The target is AP4A hydrolase from an unclassified member of the Microgenomates group.

Target sequence: MRRVFSAGGAVFKIDRGETLWLIYRAKPSELYPEEIWRLPKGVIDQGESTESAAVREVQEETGVKAEVVKKIVDQRLVFKPRGESEKLFKVVSYFLMRGISEPDNPFSGEETAEVAWRSYKEARQRLSYAGEKKVLDLAAQLV

Starting binder: RLRRRYLKDPEFLRIFREAQRRYLAIQRSEDGPTDEALERFEDWASRAFDRGGFRNGLALWVELQ

All structures and effects described here are computed, not measured in experiments.

## Step 1: Tyr23Met and Asp43Ala

In the starting binder, our first working design, Tyr23 on helix 2 rests against target Tyr129, and Asp43 on helix 3 forms a salt bridge with target Arg82. With both replaced, predicted affinity falls sharply, and no reliable binding mode emerges. Losing the ring, the charge pair or both could be responsible.

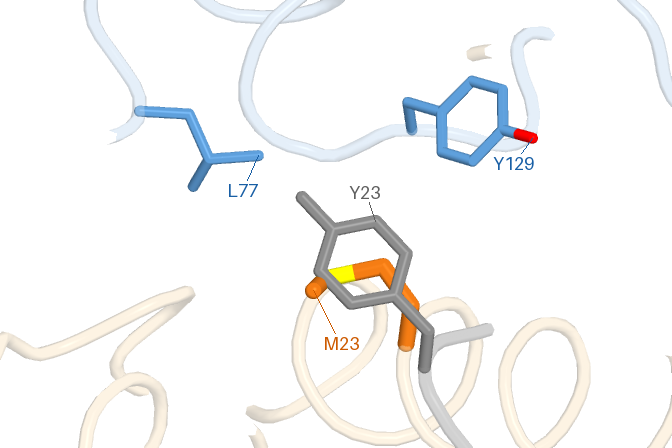
Tyr23Met near target Leu77 and Tyr129, with the old side chain gray, the new one orange and target residues blue. Only one of the repeated predictions is pictured each time, with dashes for its possible hydrogen bonds; the text goes by what most predictions agree on, which may be fewer bonds.

## Step 2: Arg17Ala and Gln27Asn

Binder Arg17 lies across the target loop bearing Glu30, Leu31 and Pro33, hydrogen-bonding to the Glu30 backbone. Binder Gln27 touches target Tyr129 and bonds to the backbone of target Ala130. The variant is predicted to bind much more weakly and cannot be placed with confidence. The shorter side chains may fail to reach those backbone partners.

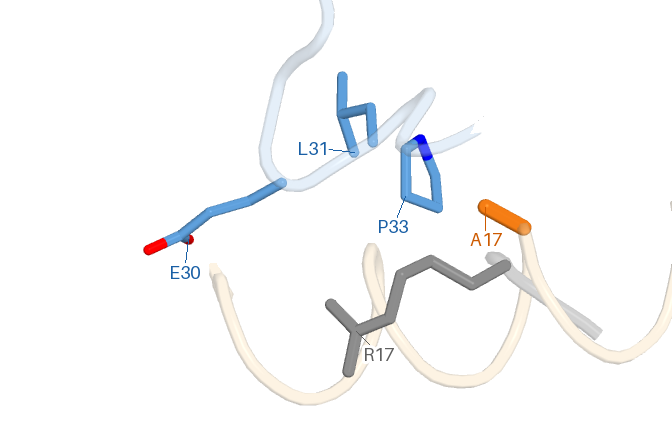
Arg17Ala, overlaid on the earlier pose, with target Glu30, Leu31 and Pro33.

## Step 3: Tyr23Phe and Gln27Glu

Both binder residues contact target Tyr129; one now loses its hydroxyl and the other becomes an acid. Predicted affinity falls. Both still touch Tyr129, and Glu27 bonds to the target backbone at Ala130 and Gly131, so the local contacts do not explain the drop. Losses elsewhere may matter, including the bond from binder Arg28 to the backbone of target Glu35.

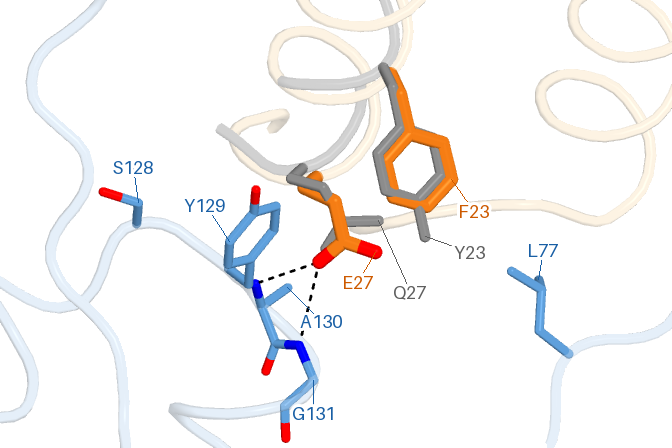
Tyr23Phe and Gln27Glu with target Tyr129, Ala130 and Gly131.

## Step 4: Gln27Arg

Here only binder Gln27 changes, giving up the amide that bonds to target Ala130. The design is predicted to bind more weakly, and its pose is uncertain. A long, positive side chain probably suits this spot at the start of a target helix less well than glutamine.

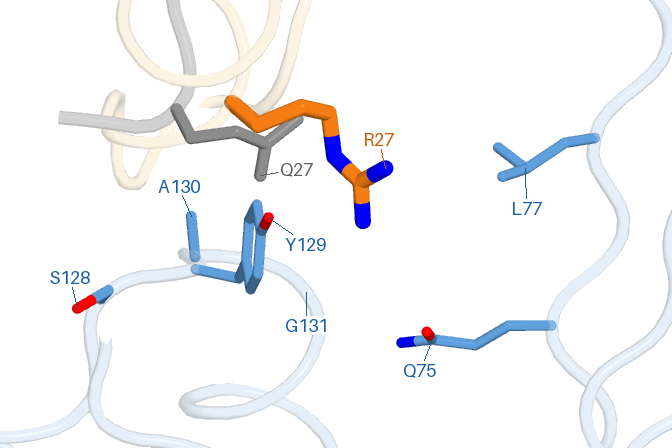
Gln27Arg with target Ser128, Tyr129, Ala130 and Gly131.

## Step 5: Asn56Phe

Asn56, in a binder loop, only grazes target Arg2. Phenylalanine leaves predicted affinity about the same. The ring settles against target Glu84, a charged partner that likely offers little hydrophobic reward, and the mutation is not kept.

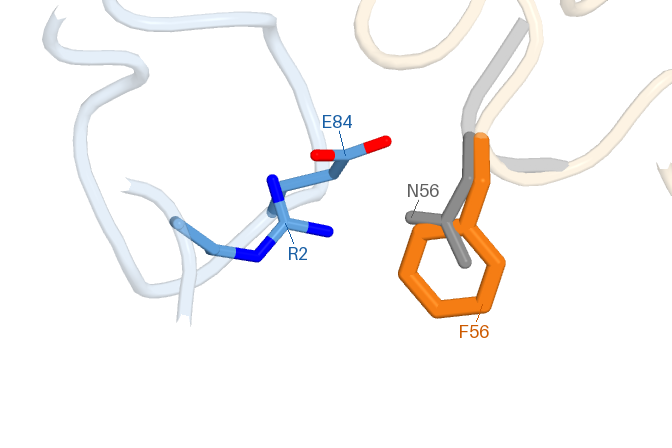
Asn56Phe with target Arg2 and Glu84.

## Step 6: Phe16Glu

Phe16, on binder helix 2, nestles against target Leu31 and Tyr32. With glutamate there, predicted affinity falls and the binder has no dependable placement. A carboxylate is presumably a poor substitute for a ring on this nonpolar patch.

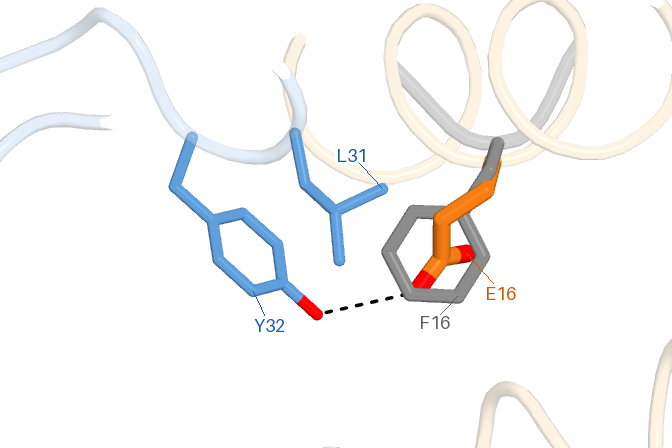
Phe16Glu with target Leu31 and Tyr32.

## Step 7: Arg17Glu and Phe41Ile

Binder Arg17 holds the target loop at Glu30, while Phe41 on helix 3 meets target Phe79. The pair is predicted to bind more weakly, with no trustworthy pose. Repulsion from Glu30 and loss of the aromatic pairing are both plausible causes. The starting binder remains the working design.

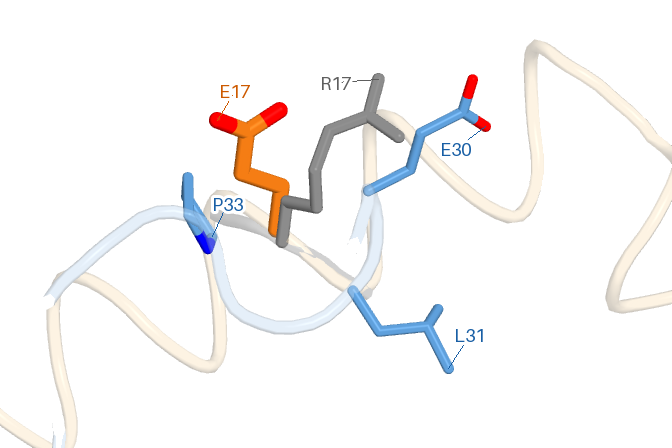
Arg17Glu with target Glu30, Leu31 and Pro33.

## Step 8: Gln20His

Gln20, on binder helix 2, leans on target Tyr32 and hydrogen-bonds to target Tyr129. Predicted affinity rises with histidine, and this becomes the working design.

His20 keeps both interactions and also reaches target Ile36. Its flat ring probably fills the site better while still offering a polar nitrogen. Elsewhere, binder Leu13 now touches target Glu30 and Leu31, and binder Gln65 bonds to target Tyr32.

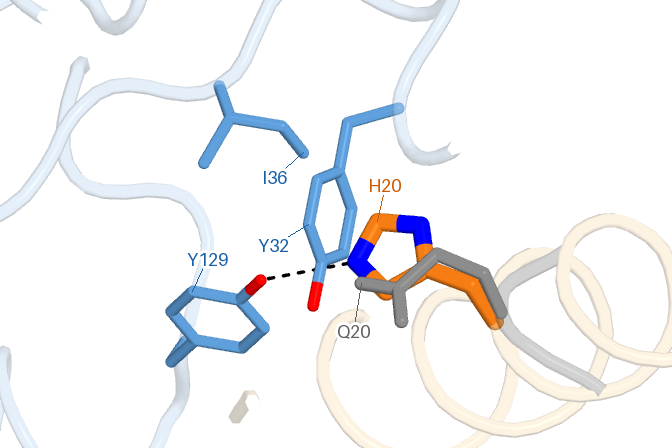
Gln20His with target Tyr32, Ile36 and Tyr129.

## Step 9: Asp43Asn and Glu63Met

Binder Asp43 pairs with target Arg82. Glu63, on binder helix 4, touches target Val4 and bonds through its own backbone to target Lys90. When both acids are replaced, predicted affinity falls steeply, and no convincing complex forms in the model. The binder may need negative charge near the target's basic residues, though the two effects cannot be separated.

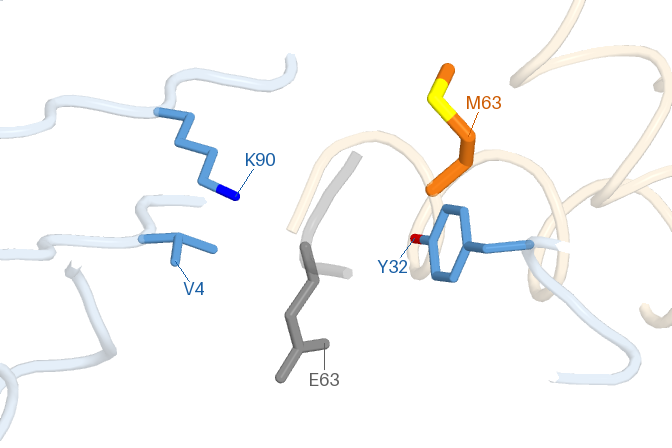
Glu63Met, overlaid on the earlier pose, with target Val4, Tyr32 and Lys90.

## Step 10: Glu42Lys and Val62Phe

Glu42, on binder helix 3, contacts target Phe79 and Lys80 and bonds to the latter's backbone. Val62, on binder helix 4, sits against target Phe79 and Lys90. This variant is predicted to bind much more tightly, and both mutations join the working design.

Phe62 spans target Leu77 and Phe79 and retains its backbone bond to Lys90, whereas Lys42 has no lasting contact. Binder Leu58 also meets target Phe79, and binder Asn56 bonds to target Ser85, although the salt bridge from binder Arg28 to target Glu34 goes. Fuller coverage of the hydrophobic target strand is an attractive explanation, but neither mutation is tested alone.

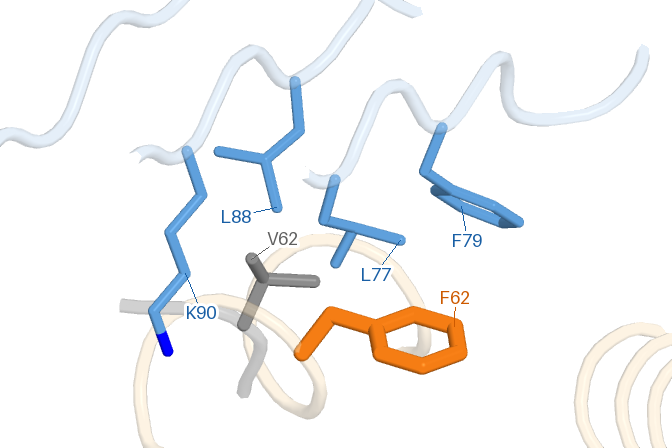
Val62Phe with target Leu77, Phe79, Leu88 and Lys90.

## Step 11: Leu13Ile and Glu63Ala

Leu13, on binder helix 2, touches target Leu31. Binder Glu63 now has a salt bridge to target Arg2, besides its contacts with Val4 and Lys90. Predicted affinity falls a long way, leaving the pose unresolved. Alanine cannot form that bridge, which seems a likelier cause than the exchange of one leucine isomer for another.

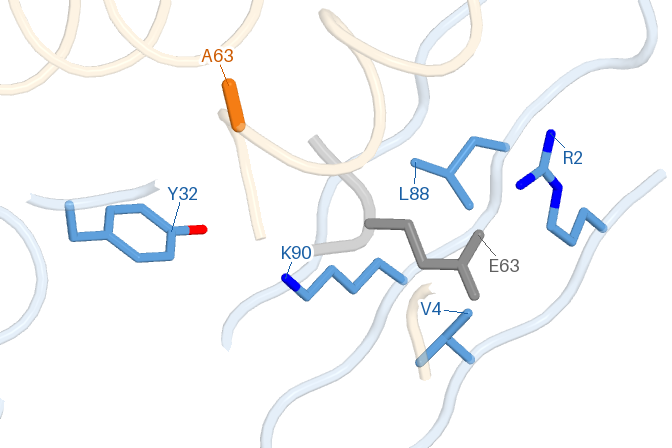
Glu63Ala, overlaid on the earlier pose, with target Arg2, Val4 and Lys90.

## Step 12: Arg17Leu and Ala59Arg

Binder Arg17 bonds to the backbone of target Glu30, and Ala59 on helix 4 abuts target Phe79. The result is predicted to bind far more weakly. Leu17 still covers target Leu31 and Pro33 but loses the hydrogen bond, while Arg59 lies against target Leu88 and Arg2. The missing bond and the neighboring positive charges could each contribute.

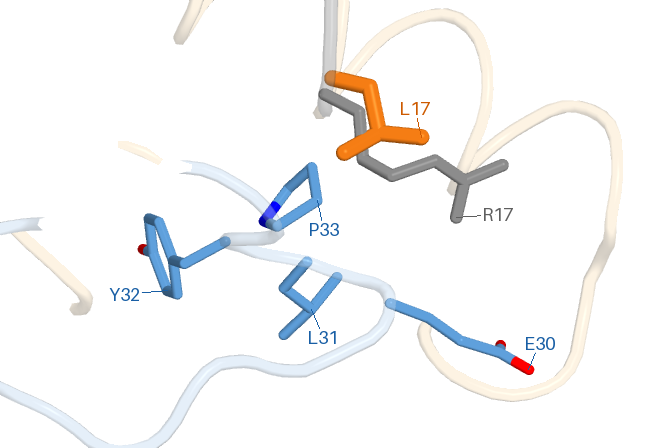
Arg17Leu with target Glu30, Leu31, Tyr32 and Pro33.

## Step 13: Leu24Tyr and Gln27Val

On binder helix 2, Leu24 touches target Glu34 and Tyr129, and Gln27 supplies the bond to target Ala130. Predicted affinity falls heavily. Tyr24 contacts target Ser128 and Tyr129, and Val27 merely brushes Ala130. A new salt bridge from binder Glu30 to target Arg124 apparently cannot offset the lost bond or the added bulk.

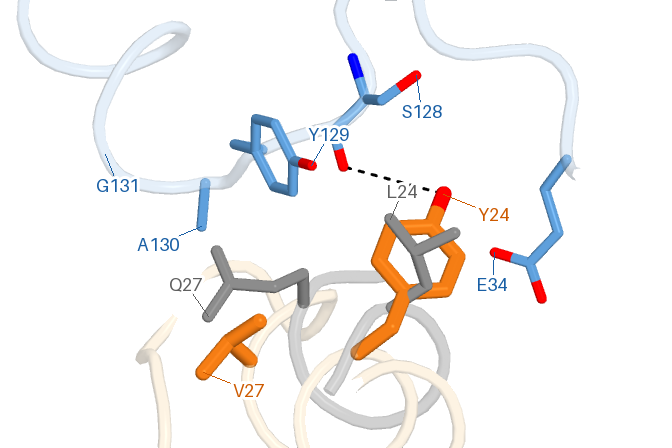
Leu24Tyr and Gln27Val with target Glu34, Ser128, Tyr129 and Ala130.

## Step 14: Gln27Arg and Leu60Lys

Binder Gln27 engages target Tyr129 and Ala130, while Leu60 on helix 4 has no consistent partner on the target. The variant is predicted to bind much more weakly and lacks a well-defined pose. Arginine at 27 is already unfavorable alone in step 4, and lysine at 60 might also disturb the binder's own packing.

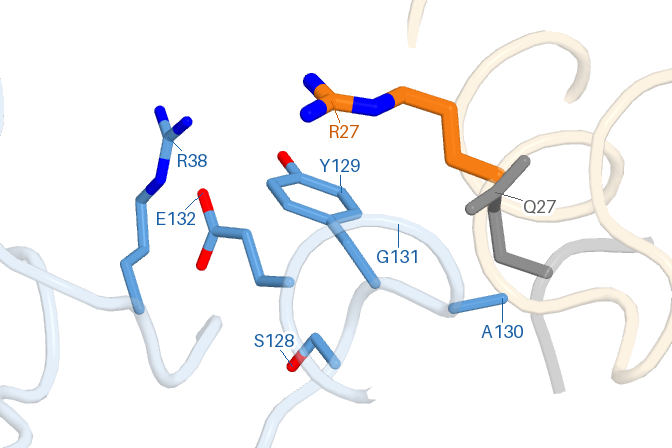
Gln27Arg with target Arg38, Tyr129, Ala130 and Glu132.

## Step 15: Leu58Trp and Leu60Gln

Of these two leucines on binder helix 4, only Leu58 regularly touches the target, at Phe79. There is a large fall in predicted affinity. Trp58 keeps that contact and Gln60 skims target Arg2, but binder Ala59 leaves target Phe79 and binder Leu13 leaves target Leu31. Either mutation may shift how the helices sit.

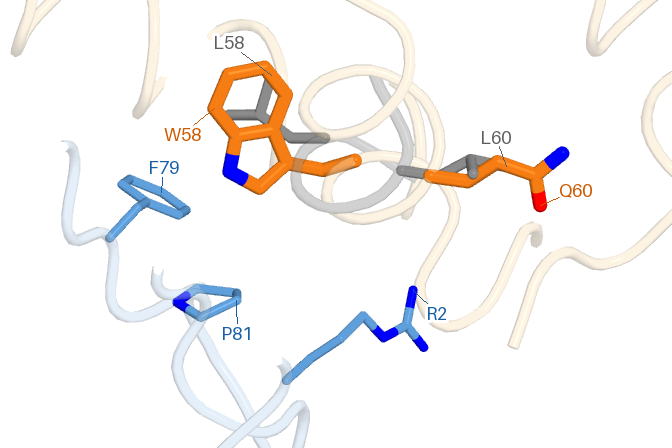
Leu58Trp and Leu60Gln with target Arg2, Phe79 and Pro81.

## Step 16: Leu7Met and Ser46Arg

Leu7, on binder helix 1, rests on target Leu31, and Ser46 on helix 3 scarcely reaches target Arg82. Predicted affinity is essentially unchanged, so neither mutation is kept. Met7 preserves the Leu31 contact. Arg46 lies along Arg82, where added packing and charge repulsion may cancel.

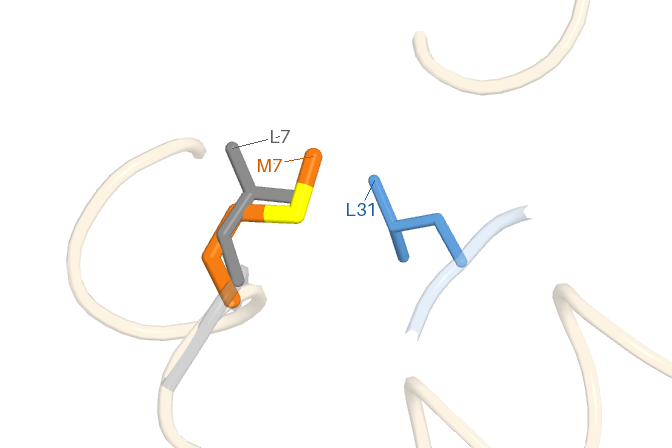
Leu7Met with target Leu31.

## Step 17: Leu13Ile and Ala59Thr

Binder Leu13 contacts target Leu31, and binder Ala59 contacts target Phe79. The pair is predicted to bind more tightly and is carried into the working design.

Ile13 touches target Glu30 as well as Leu31. Thr59 stays on Phe79 and adds a hydrogen bond to the backbone of target Glu86, though binder Asn56 loses its bond to target Ser85. Either mutation could supply the gain. That isoleucine is acceptable here points further toward Glu63Ala as the problem in step 11.

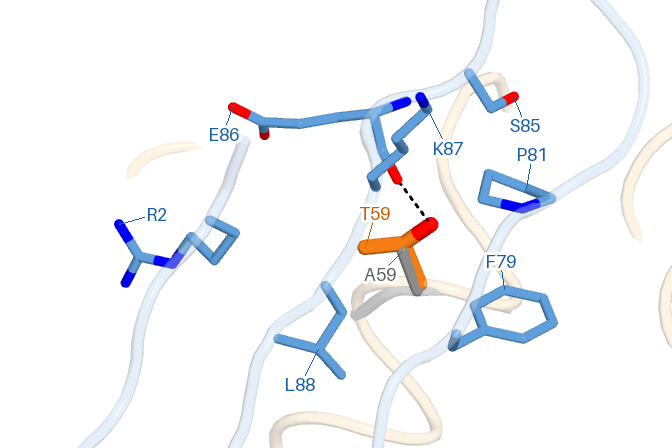
Ala59Thr with target Phe79, Ser85, Glu86 and Leu88.

## Step 18: Arg3Asn and Asn56Asp

Both positions lie in binder loops: Arg3 has no persistent contact, and Asn56 touches target Ser85 and bonds to the backbone of target Glu86. Predicted affinity holds roughly level, and the working design stands. Asp56 bonds to Ser85, but binder Thr59 loses its bond to Glu86 and binder Glu63 leaves target Val4, suggesting an even trade.

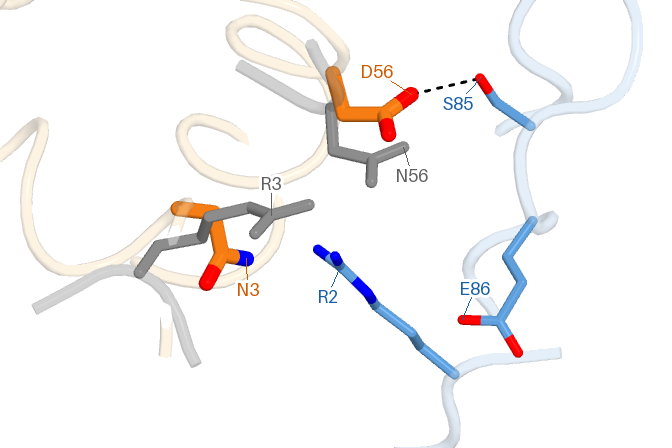
Arg3Asn and Asn56Asp with target Arg2, Ser85 and Glu86.

## What the target asks of a binder

The best design comes from step 17. It carries Leu13Ile, Gln20His, Glu42Lys, Ala59Thr and Val62Phe, has a confidently modelled interface, and is predicted to bind much more tightly than the start.

Final binder: RLRRRYLKDPEFIRIFREAHRRYLAIQRSEDGPTDEALERFKDWASRAFDRGGFRNGLTLWFELQ

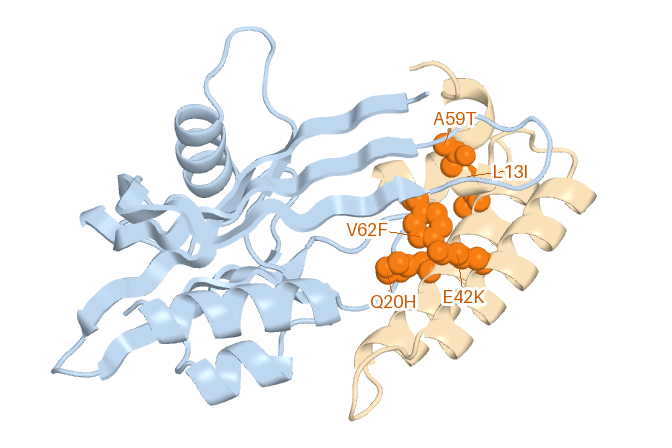
The final complex, with the target pale blue, the binder pale orange and side chains that differ from the start as orange spheres.

Along binder helix 2, the predictions favor nonpolar side chains at 13 and 16 against target Leu31, with Phe16 also covering target Tyr32. They favor histidine at 20, which combines packing with a hydrogen bond to target Tyr129, itself contacted by binder Tyr23 and Leu24. Binder Arg17 and Gln27 reach the target backbone at Glu30 and Ala130. Every variant replacing either loses predicted affinity, although only position 27 is changed alone.

On binder helix 4, the favored arrangement has Leu58, Thr59 and aromatic Phe62 around target Phe79, with the threonine also bonding to the target backbone. Acids at binder positions 43 and 63 pair with target Arg82 and Arg2. These preferences come from paired mutations, so each is less certain individually.

The predictions argue against removing those acids, putting an acid at 16, placing arginine at 59 beside target Arg2, or combining extra bulk at 58 with a polar residue at 60. The substitutions tried at binder positions 3, 7, 46 and 56 make little predicted difference.